Interviewer: The target is a nuclear transport factor 2 family protein from bacteria, with this sequence: MSMNRAQALTALLGLPLLAQASAAEDATLALLRTQADRWDQAIVAKDRAAIEANMGADFRQIDGAGNLEDKASFVAGLLDPQLQIEPYTVEDFEIRLYGEVALLSGRTRMRGRYAGKAFESHYRYIDVYVRRNGIWQIVSVQISKIAP
The starting binder has this one: RRRALERRAERLKRRAERLLRRAERQGASPEIEAALAAIAFELWWFLRIFRSRRGRDDDDDDDAFGLTEEDLDDYEDELDDLAEELRRQR

Co-folded model of the target and the binder:
Amino acid sequence: MSMNRAQALTALLGLPLLAQASAAEDATLALLRTQADRWDQAIVAKDRAAIEANMGADFRQIDGAGNLEDKASFVAGLLDPQLQIEPYTVEDFEIRLYGEVALLSGRTRMRGRYAGKAFESHYRYIDVYVRRNGIWQIVSVQISKIAP
Amino acid sequence: RRRALERRAERLKRRAERLLRRAERQGASPEIEAALAAIAFELWWFLRIFRSRRGRDDDDDDDAFGLTEEDLDDYEDELDDLAEELRRQR
């Protein structure tokens, strides 16, 4: 039997703040996991609109070699016809929430083709999401290469 | 300088590509082929960014957030190691 309306109002108003924050946190974690998965799929599919929609206009990446690039340059690289990225999964995935900022980290063994030649890149990353105007967007990526 | 870094990065990318062709011809392990292709890809990504920043006004910090001579030394060392491993696998 679900709580009646009076009990629901009492639960919301009378619940310890920590219990309500935990439920909201869980919903945010689930949203961000789904959003990150969809961005990965959009990247593999070269879906420019979906890729860009997840990104803040102020996005920057620091790649494993220390190169800094902005949103336009990063998206152009992902869409380059010489590059095909195979579907990939993320290991050691973790989200840490700090109010309107989320740190998403993980480890990826990315495989793909560059100019027709198969390659593999193994790296650990941190993706920084910020929530602005009710939506989460990625604003920074940093990659650290893992040696073979 | 900036032009010297670009030329060296291009040479290292071409070397990685040559080593990869050699590895494919001799039937080297997939791990070695993947490592060589990764180096070529990484240098290609760098060169793309590096060339797009050429000619930007007020860009006077060539080494702040990009490949340095030390980074290229590391790539060269890795290529040297992989070339030796290719010889051992023959």
Everything said here about structure and binding is computed; nothing has been measured in a laboratory. First variant: glycine 66 to glutamine, in the binder's third helix. Is complex formation favoured or disfavoured by this swap?

Designer: Neither; formation is predicted to be unaffected, and the starting design remains the running best. Gly66 lightly meets the target's Ala65, Gly66 and Asn67. Gln66 keeps only a light touch on Asn67, while the binder's Phe65 and Leu67 lose their packing on Leu68 and Ala65. Those contacts probably contribute little.

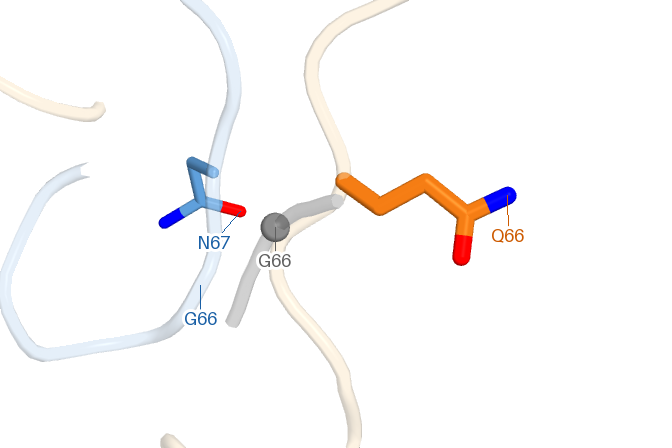
Glycine 66 to glutamine near target residues Gly66 and Asn67, with the old side chain gray, the new one orange and the target blue. These views use one predicted model apiece and draw its polar contacts as dashes; the text goes by what most predictions agree on, which may be fewer bonds.

Interviewer: Next, alanine 37 to aspartate, in the second helix. Does it leave the binder's affinity intact?

Designer: No, predicted affinity drops, and by a lot, so the swap is not kept. Ala37 packs against the target's Phe119. With Asp37 the prediction no longer settles on a placement, so there are no new contacts to read. A likely reason is that a negative charge is a poor partner for an aromatic ring.

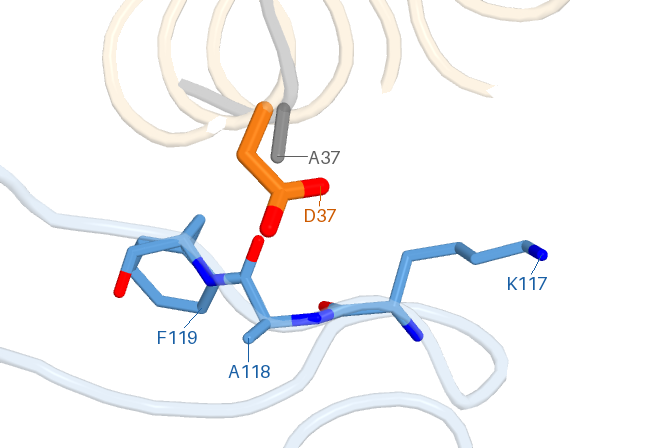
Alanine 37 to aspartate, laid onto the earlier design's pose, near target residues Lys117, Ala118 and Phe119.

Interviewer: Leucine 67 to isoleucine, in the third helix. How would you describe its impact on binding?

Designer: Negligible, most likely, on the predictions; the running best stands. Leu67 packs on the target's Ala65, and its backbone hydrogen-bonds to Asn67. Ile67 only grazes both residues, and the neighbouring Phe65 lets go of Leu68. The two side chains are similar in size and greasiness, which may be why so little changes.

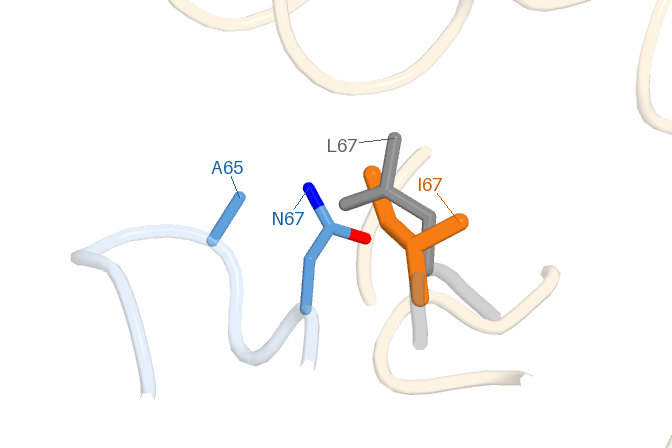
Leucine 67 to isoleucine near target residues Ala65 and Asn67.

Interviewer: Phenylalanine 41 to proline, mid-way along the second helix. Is complex formation favoured or disfavoured?

Designer: Disfavoured, strongly, according to the model, and Phe41 stays. Its ring packs on three target residues: Leu83, Tyr114 and Phe119. The proline variant has no dependable pose, so its contacts can't be compared. Proline fits badly inside a helix and is also a smaller, non-aromatic side chain; either could plausibly be to blame.

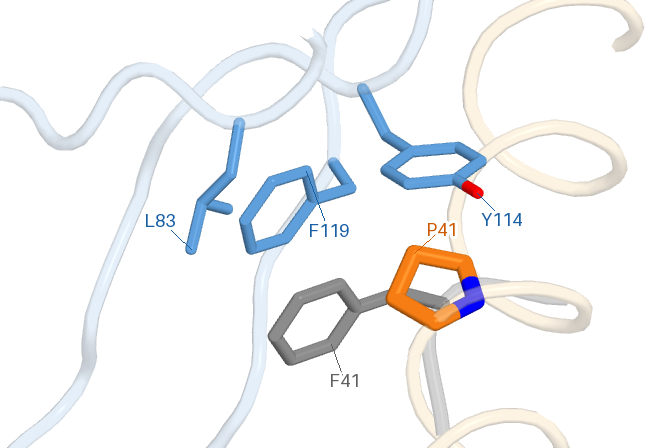
Phenylalanine 41 to proline near target residues Leu83, Tyr114 and Phe119.

Interviewer: Now four swaps together in the second helix: alanine 34 to serine, alanine 40 to valine, phenylalanine 46 to glutamine and arginine 48 to proline. Do they leave affinity intact?

Designer: No, predicted affinity falls sharply, and none of the four is carried forward. Ala34 sits lightly by the target's Phe119 and Glu120, Ala40 packs on Tyr114, and Phe46 brushes Asn67. Arg48 does the most: a salt bridge with Glu69, hydrogen bonds to Ser73's side chain and backbone, and packing on Gly77. The variant's placement is too uncertain to show what replaces them. Losing Arg48's positive charge may well hurt, but this variant can't separate the four.

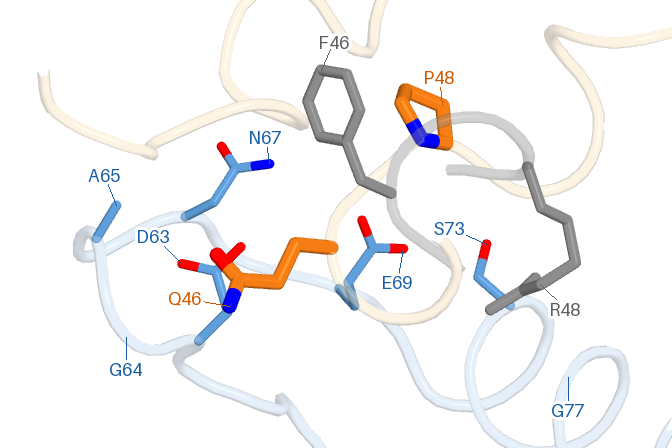
Arginine 48 to proline and phenylalanine 46 to glutamine near target residues Asp63, Gly64, Ala65, Asn67, Glu69, Ser73 and Gly77.

Interviewer: Alanine 34 to histidine, alone. What is the impact on binding?

Designer: Positive, most likely: the model ranks it better, and His34 joins the running best. Ala34 has only a light touch on the target's Phe119 and Glu120, whereas His34 packs on Ala118 and Phe119. The larger, aromatic side chain presumably covers more of that surface. Phe65 loses its packing on Leu68 along the way, with no visible penalty.

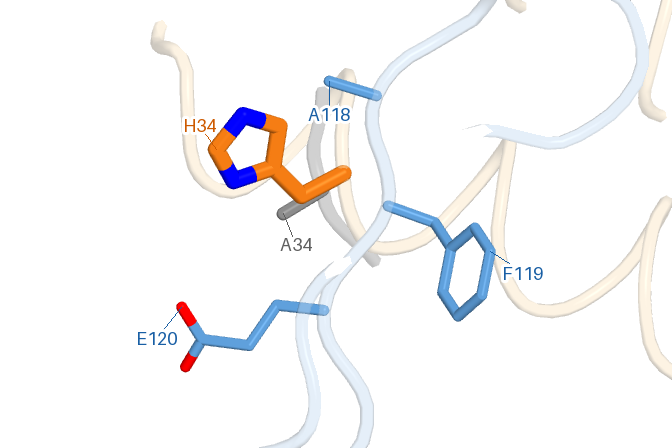
Alanine 34 to histidine near target residues Ala118, Phe119 and Glu120.

Interviewer: Glutamate 17 to aspartate, in the first helix. Is complex formation favoured or disfavoured?

Designer: Disfavoured, the prediction says, so Glu17 stays. In the running best it lightly meets the target's Tyr114; the shorter Asp17 has no lasting contact. Yet the binder's Lys13 gains packing and a hydrogen bond at Tyr114, and His34 now packs on Glu120. The contacts alone don't account for the drop.

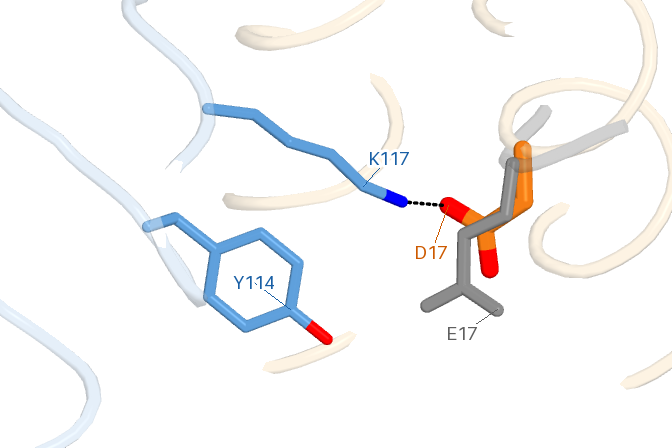
Glutamate 17 to aspartate near target residues Tyr114 and Lys117.

Interviewer: The same glutamate 17 to aspartate, now with glutamate 42 to aspartate, arginine 53 to lysine and phenylalanine 65 to methionine. Is affinity intact?

Designer: No, predicted affinity drops, and the running best is unchanged. Asp42 keeps the salt bridge with the target's Lys145 but loses Glu42's packing there. Lys53 and Met65 lose the light contacts that Arg53 made with Leu68, and Phe65 with Asn67 and Leu68. Elsewhere, Glu24 stops packing on Lys117. Aspartate 17 is unfavourable by itself, so the other three swaps can't be judged from this.

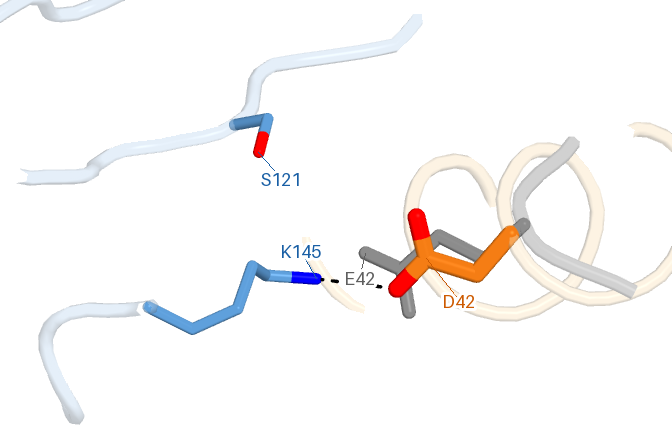
Glutamate 42 to aspartate near target residues Ser121 and Lys145.

Interviewer: Glutamate 33 to isoleucine, near the start of the second helix. How does it affect binding?

Designer: Negatively, most likely, and Glu33 is retained. It only skims the target's Ala118, and Ile33 reaches nothing steadily. His34 next door also loses its packing on Phe119. Perhaps a greasy side chain left without a partner is a poor trade for a charged one.

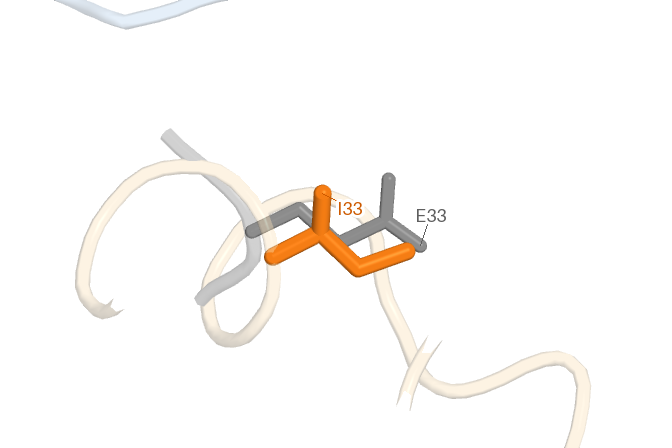
Glutamate 33 to isoleucine, with no target residue close enough to be drawn.

Interviewer: Alanine 38 to leucine, also in the second helix. Favoured or disfavoured?

Designer: Favoured, by the prediction, and Leu38 enters the running best beside His34. Ala38 makes slight contact with the target's Phe119 and Glu120; Leu38 packs on Phe119 and Ser121. A bigger hydrophobic side chain plausibly suits the ring of Phe119. In the third helix, a backbone-to-backbone hydrogen bond also appears between the binder's Gly66 and the target's Gly66.

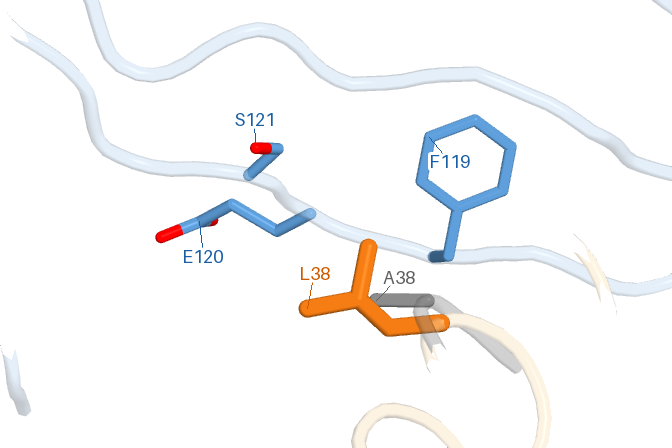
Alanine 38 to leucine near target residues Phe119, Glu120 and Ser121.

Interviewer: Four at once: glutamate 33 to glutamine, leucine 38 to threonine, phenylalanine 41 to arginine and leucine 67 to valine. Does affinity stay intact?

Designer: No, it is predicted to drop, and all four are left out. Gln33 still skims the target's Ala118, and Val67 keeps the backbone hydrogen bond to Asn67. Thr38 trades Leu38's packing for a hydrogen bond to Glu120's backbone. Arg41 holds Tyr114 and Phe119 but loses Leu83, and Glu17 loses a hydrogen bond to Tyr114. Less hydrophobic cover at 38 and 41 may matter, though the swaps aren't separated.

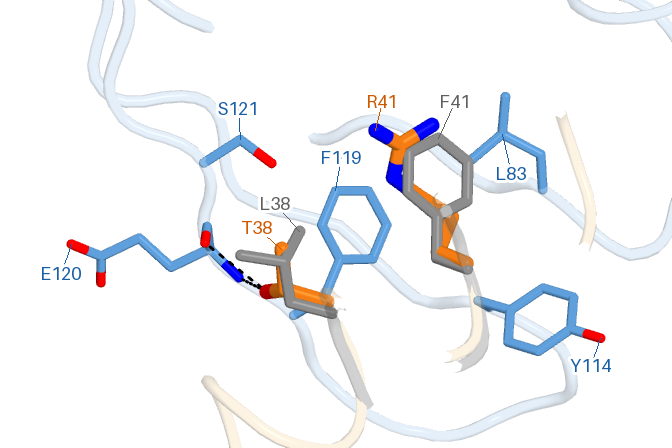
Phenylalanine 41 to arginine and leucine 38 to threonine near target residues Leu83, Tyr114, Phe119, Glu120 and Ser121.

Interviewer: Tryptophan 44 to histidine, in the second helix. What is the impact?

Designer: Negative, most likely, so Trp44 stays. It packs on the target's Asp80, Gln82, Leu83 and Tyr114. His44 gains hydrogen bonds to Asp80 and Tyr114 but packs only on Tyr114, and Glu17 loses its hydrogen bond to that tyrosine. The smaller ring probably can't make up for the surface tryptophan covers.

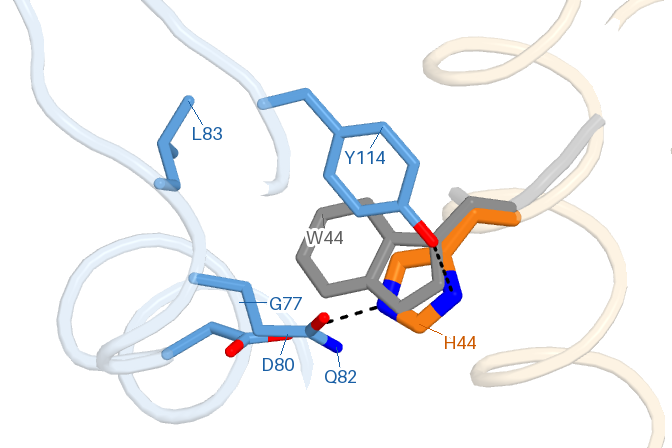
Tryptophan 44 to histidine near target residues Gly77, Asp80, Gln82, Leu83 and Tyr114.

Interviewer: Another four: histidine 34 to serine, phenylalanine 41 to tyrosine, arginine 53 to lysine and aspartate 71 to methionine. Is the complex favoured or disfavoured?

Designer: Favoured, on the model's ranking, and all four join Leu38 in the running best. Ser34 gives up packing on the target's Ala118 for a hydrogen bond to Glu120's backbone. Tyr41 packs on Leu83, Tyr114 and Phe119, just as Phe41 does. Lys53 hydrogen-bonds to Leu68's backbone, and Met71, in the third helix, packs on Ala65, which Asp71 only grazes. Hydrogen bonds from Glu17, Gly66 and Leu67 disappear. The gain belongs to the set; no single swap can claim it.

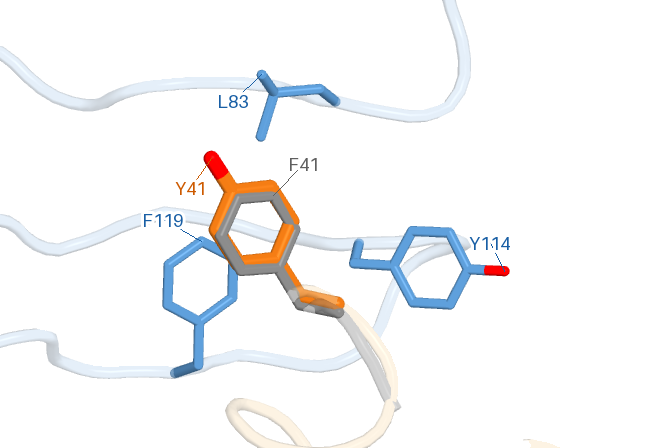
Phenylalanine 41 to tyrosine near target residues Leu83, Tyr114 and Phe119.

Interviewer: Glutamate 24 to glutamine in the first helix, with tryptophan 44 to leucine, tryptophan 45 to serine and isoleucine 49 to tyrosine in the second. Is affinity left intact?

Designer: No, predicted affinity drops steeply, and the running best holds. Glu24 has a salt bridge with the target's Lys117. Trp44 packs on Asp80, Leu83 and Tyr114; Trp45 packs on Glu69, Phe74 and Gly77 and hydrogen-bonds to Glu69; Ile49 packs on Glu69. The variant yields no trustworthy pose. Losing two large aromatics together is a plausible cause, but not an isolated one.

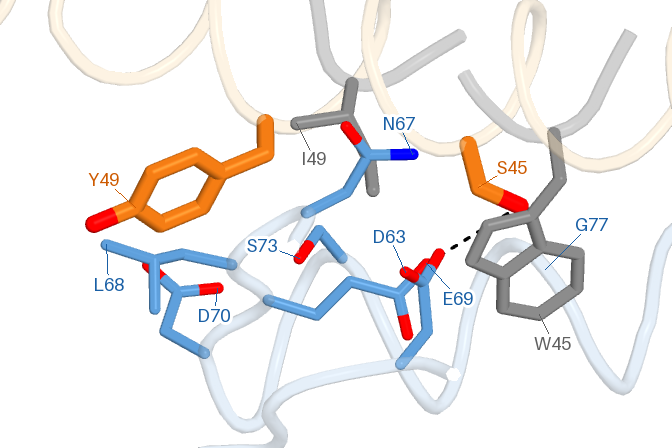
Isoleucine 49 to tyrosine and tryptophan 45 to serine near target residues Asp63, Asn67, Leu68, Glu69, Asp70, Ser73 and Gly77.

Interviewer: Tryptophan 45 to arginine by itself. How does binding respond?

Designer: Hardly at all, most likely; the two rank about level, and Trp45 is kept. Arg45 gives up the packing on the target's Phe74 and Gly77 but forms salt bridges with Asp63 and Glu69. Its positive charge suits those acids, which may offset the lost aromatic cover. Ile49 also gains packing on Asn67, while Trp44 loses Leu83.

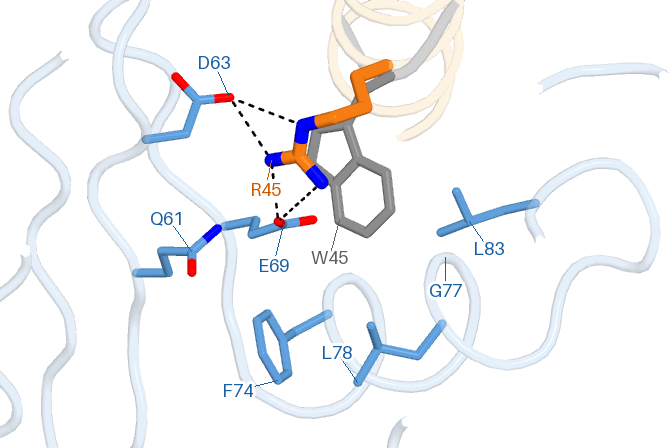
Tryptophan 45 to arginine near target residues Gln61, Asp63, Glu69, Phe74, Gly77, Leu78 and Leu83.

Interviewer: Alanine 40 to leucine, tryptophan 44 to phenylalanine, tryptophan 45 to phenylalanine and arginine 48 to isoleucine. Favoured or disfavoured?

Designer: Strongly disfavoured, as predicted, and nothing is carried over. At stake are Ala40's packing on the target's Tyr114, the broad contacts of both tryptophans, and Arg48's links to Glu69 and Ser73. No reliable placement emerges for the variant. Isoleucine can't replace arginine's charge beside Glu69, which may contribute, but the four swaps remain tangled.

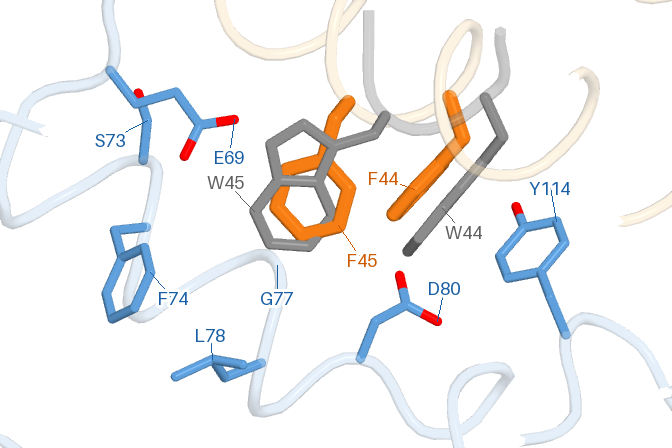
Tryptophan 45 to phenylalanine and tryptophan 44 to phenylalanine near target residues Glu69, Ser73, Phe74, Gly77, Leu78, Asp80 and Tyr114.

Interviewer: Leucine 67 to histidine. Does this one leave affinity intact?

Designer: Yes, predicted affinity is about the same, and the running best keeps Leu67. That leucine now has no steady contact with the target. His67 hydrogen-bonds to Ala65's backbone and packs on Gly66, yet the ranking doesn't improve. The contacts don't say why.

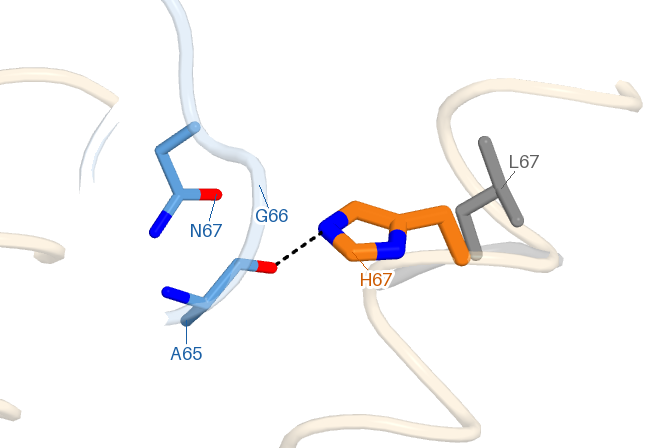
Leucine 67 to histidine near target residues Ala65, Gly66 and Asn67.

Interviewer: Leucine 20 to methionine in the first helix, with alanine 37 to isoleucine, alanine 40 to leucine and phenylalanine 46 to lysine in the second. What is the impact?

Designer: Negative, most likely, and large, so all four are dropped. Oddly, many contacts survive. Ile37 packs on the target's Lys117, Ala118 and Phe119, one more than Ala37, and Leu40 still packs on Tyr114. Met20 only grazes Lys117, and Lys46 loses a light touch on Asn67. Bulk at 37 and 40 may be unwelcome, but the contacts don't explain so large a fall.

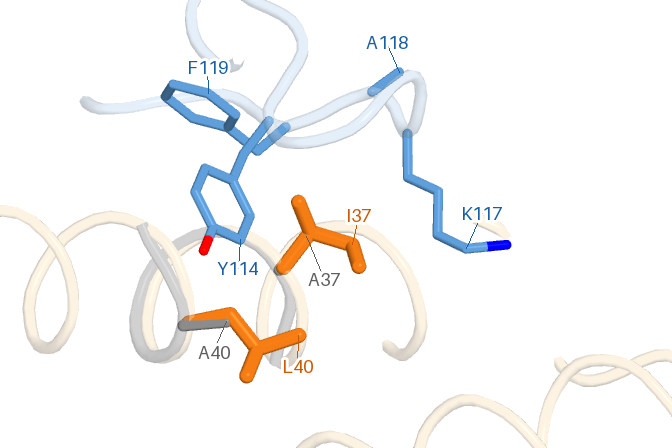
Alanine 37 to isoleucine and alanine 40 to leucine near target residues Tyr114, Lys117, Ala118 and Phe119.

Interviewer: Lysine 13 to histidine in the first helix, with glutamate 33 to lysine, glutamate 42 to methionine and arginine 48 to glycine in the second. Favoured or disfavoured?

Designer: Disfavoured, by a wide predicted margin, and the running best stays put. Lys13 and Glu33 only skim the target's Tyr114 and Ala118. Glu42 has a salt bridge with Lys145, and Arg48 has its salt bridge with Glu69 and hydrogen bonds at Ser73. The variant's pose is unresolved. Methionine and glycine can't supply those charges, a likely factor, though the shares are unknown.

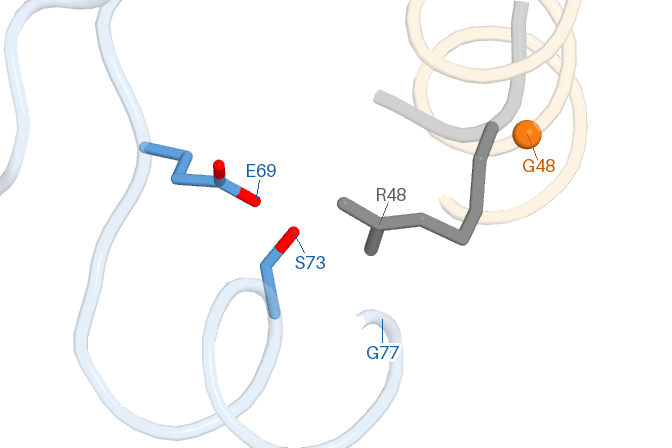
Arginine 48 to glycine, laid onto the earlier design's pose, near target residues Glu69, Ser73 and Gly77.

Interviewer: Which design comes out best overall?

Designer: The one with Ser34, Leu38, Tyr41, Lys53 and Met71. It is predicted to be far better than the start, with a confident modelled interface. Its sequence is: RRRALERRAERLKRRAERLLRRAERQGASPEIESALALIAYELWWFLRIFRSKRGRDDDDDDDAFGLTEEMLDDYEDELDDLAEELRRQR

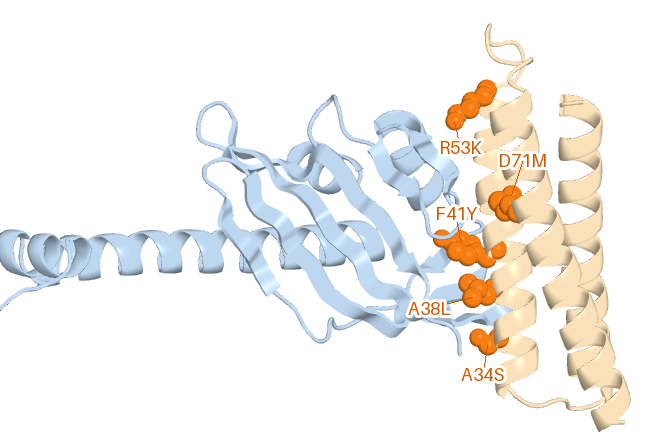
The whole final complex, with the target pale blue, the binder pale orange and the side chains that differ from the start as orange spheres.

Interviewer: So what does this target want from a binder?

Designer: The predictions favor a second helix that carries most of the interface. Positions 38 and 41 face the target's Phe119, with 41 also meeting Leu83 and Tyr114. Leucine beats alanine at 38, and an aromatic looks best at 41. Position 37 should stay small and uncharged: aspartate fails alone, isoleucine only in a group. Alanine at 40 also looks safest, though larger residues there were never tested singly.

Tryptophan suits 44, where histidine alone is worse. At 45, tryptophan and arginine rank alike, but serine and phenylalanine appear only in failing groups. Keep arginine at 48 for Glu69 and Ser73, and glutamate at 42 for Lys145; every variant changing either does worse, always alongside other swaps. Glutamate is also the better choice at 17 and 33, despite slight contacts.

Position 34 gains from histidine alone, and serine there belongs to a successful group. Lysine 53 appears in both a losing and a winning group, so its own value is open, as is that of methionine 71. Positions 66 and 67 look forgiving. Above all, avoid a negative charge against Phe119, proline within the second helix, and giving up its large aromatics or Arg48 several at a time.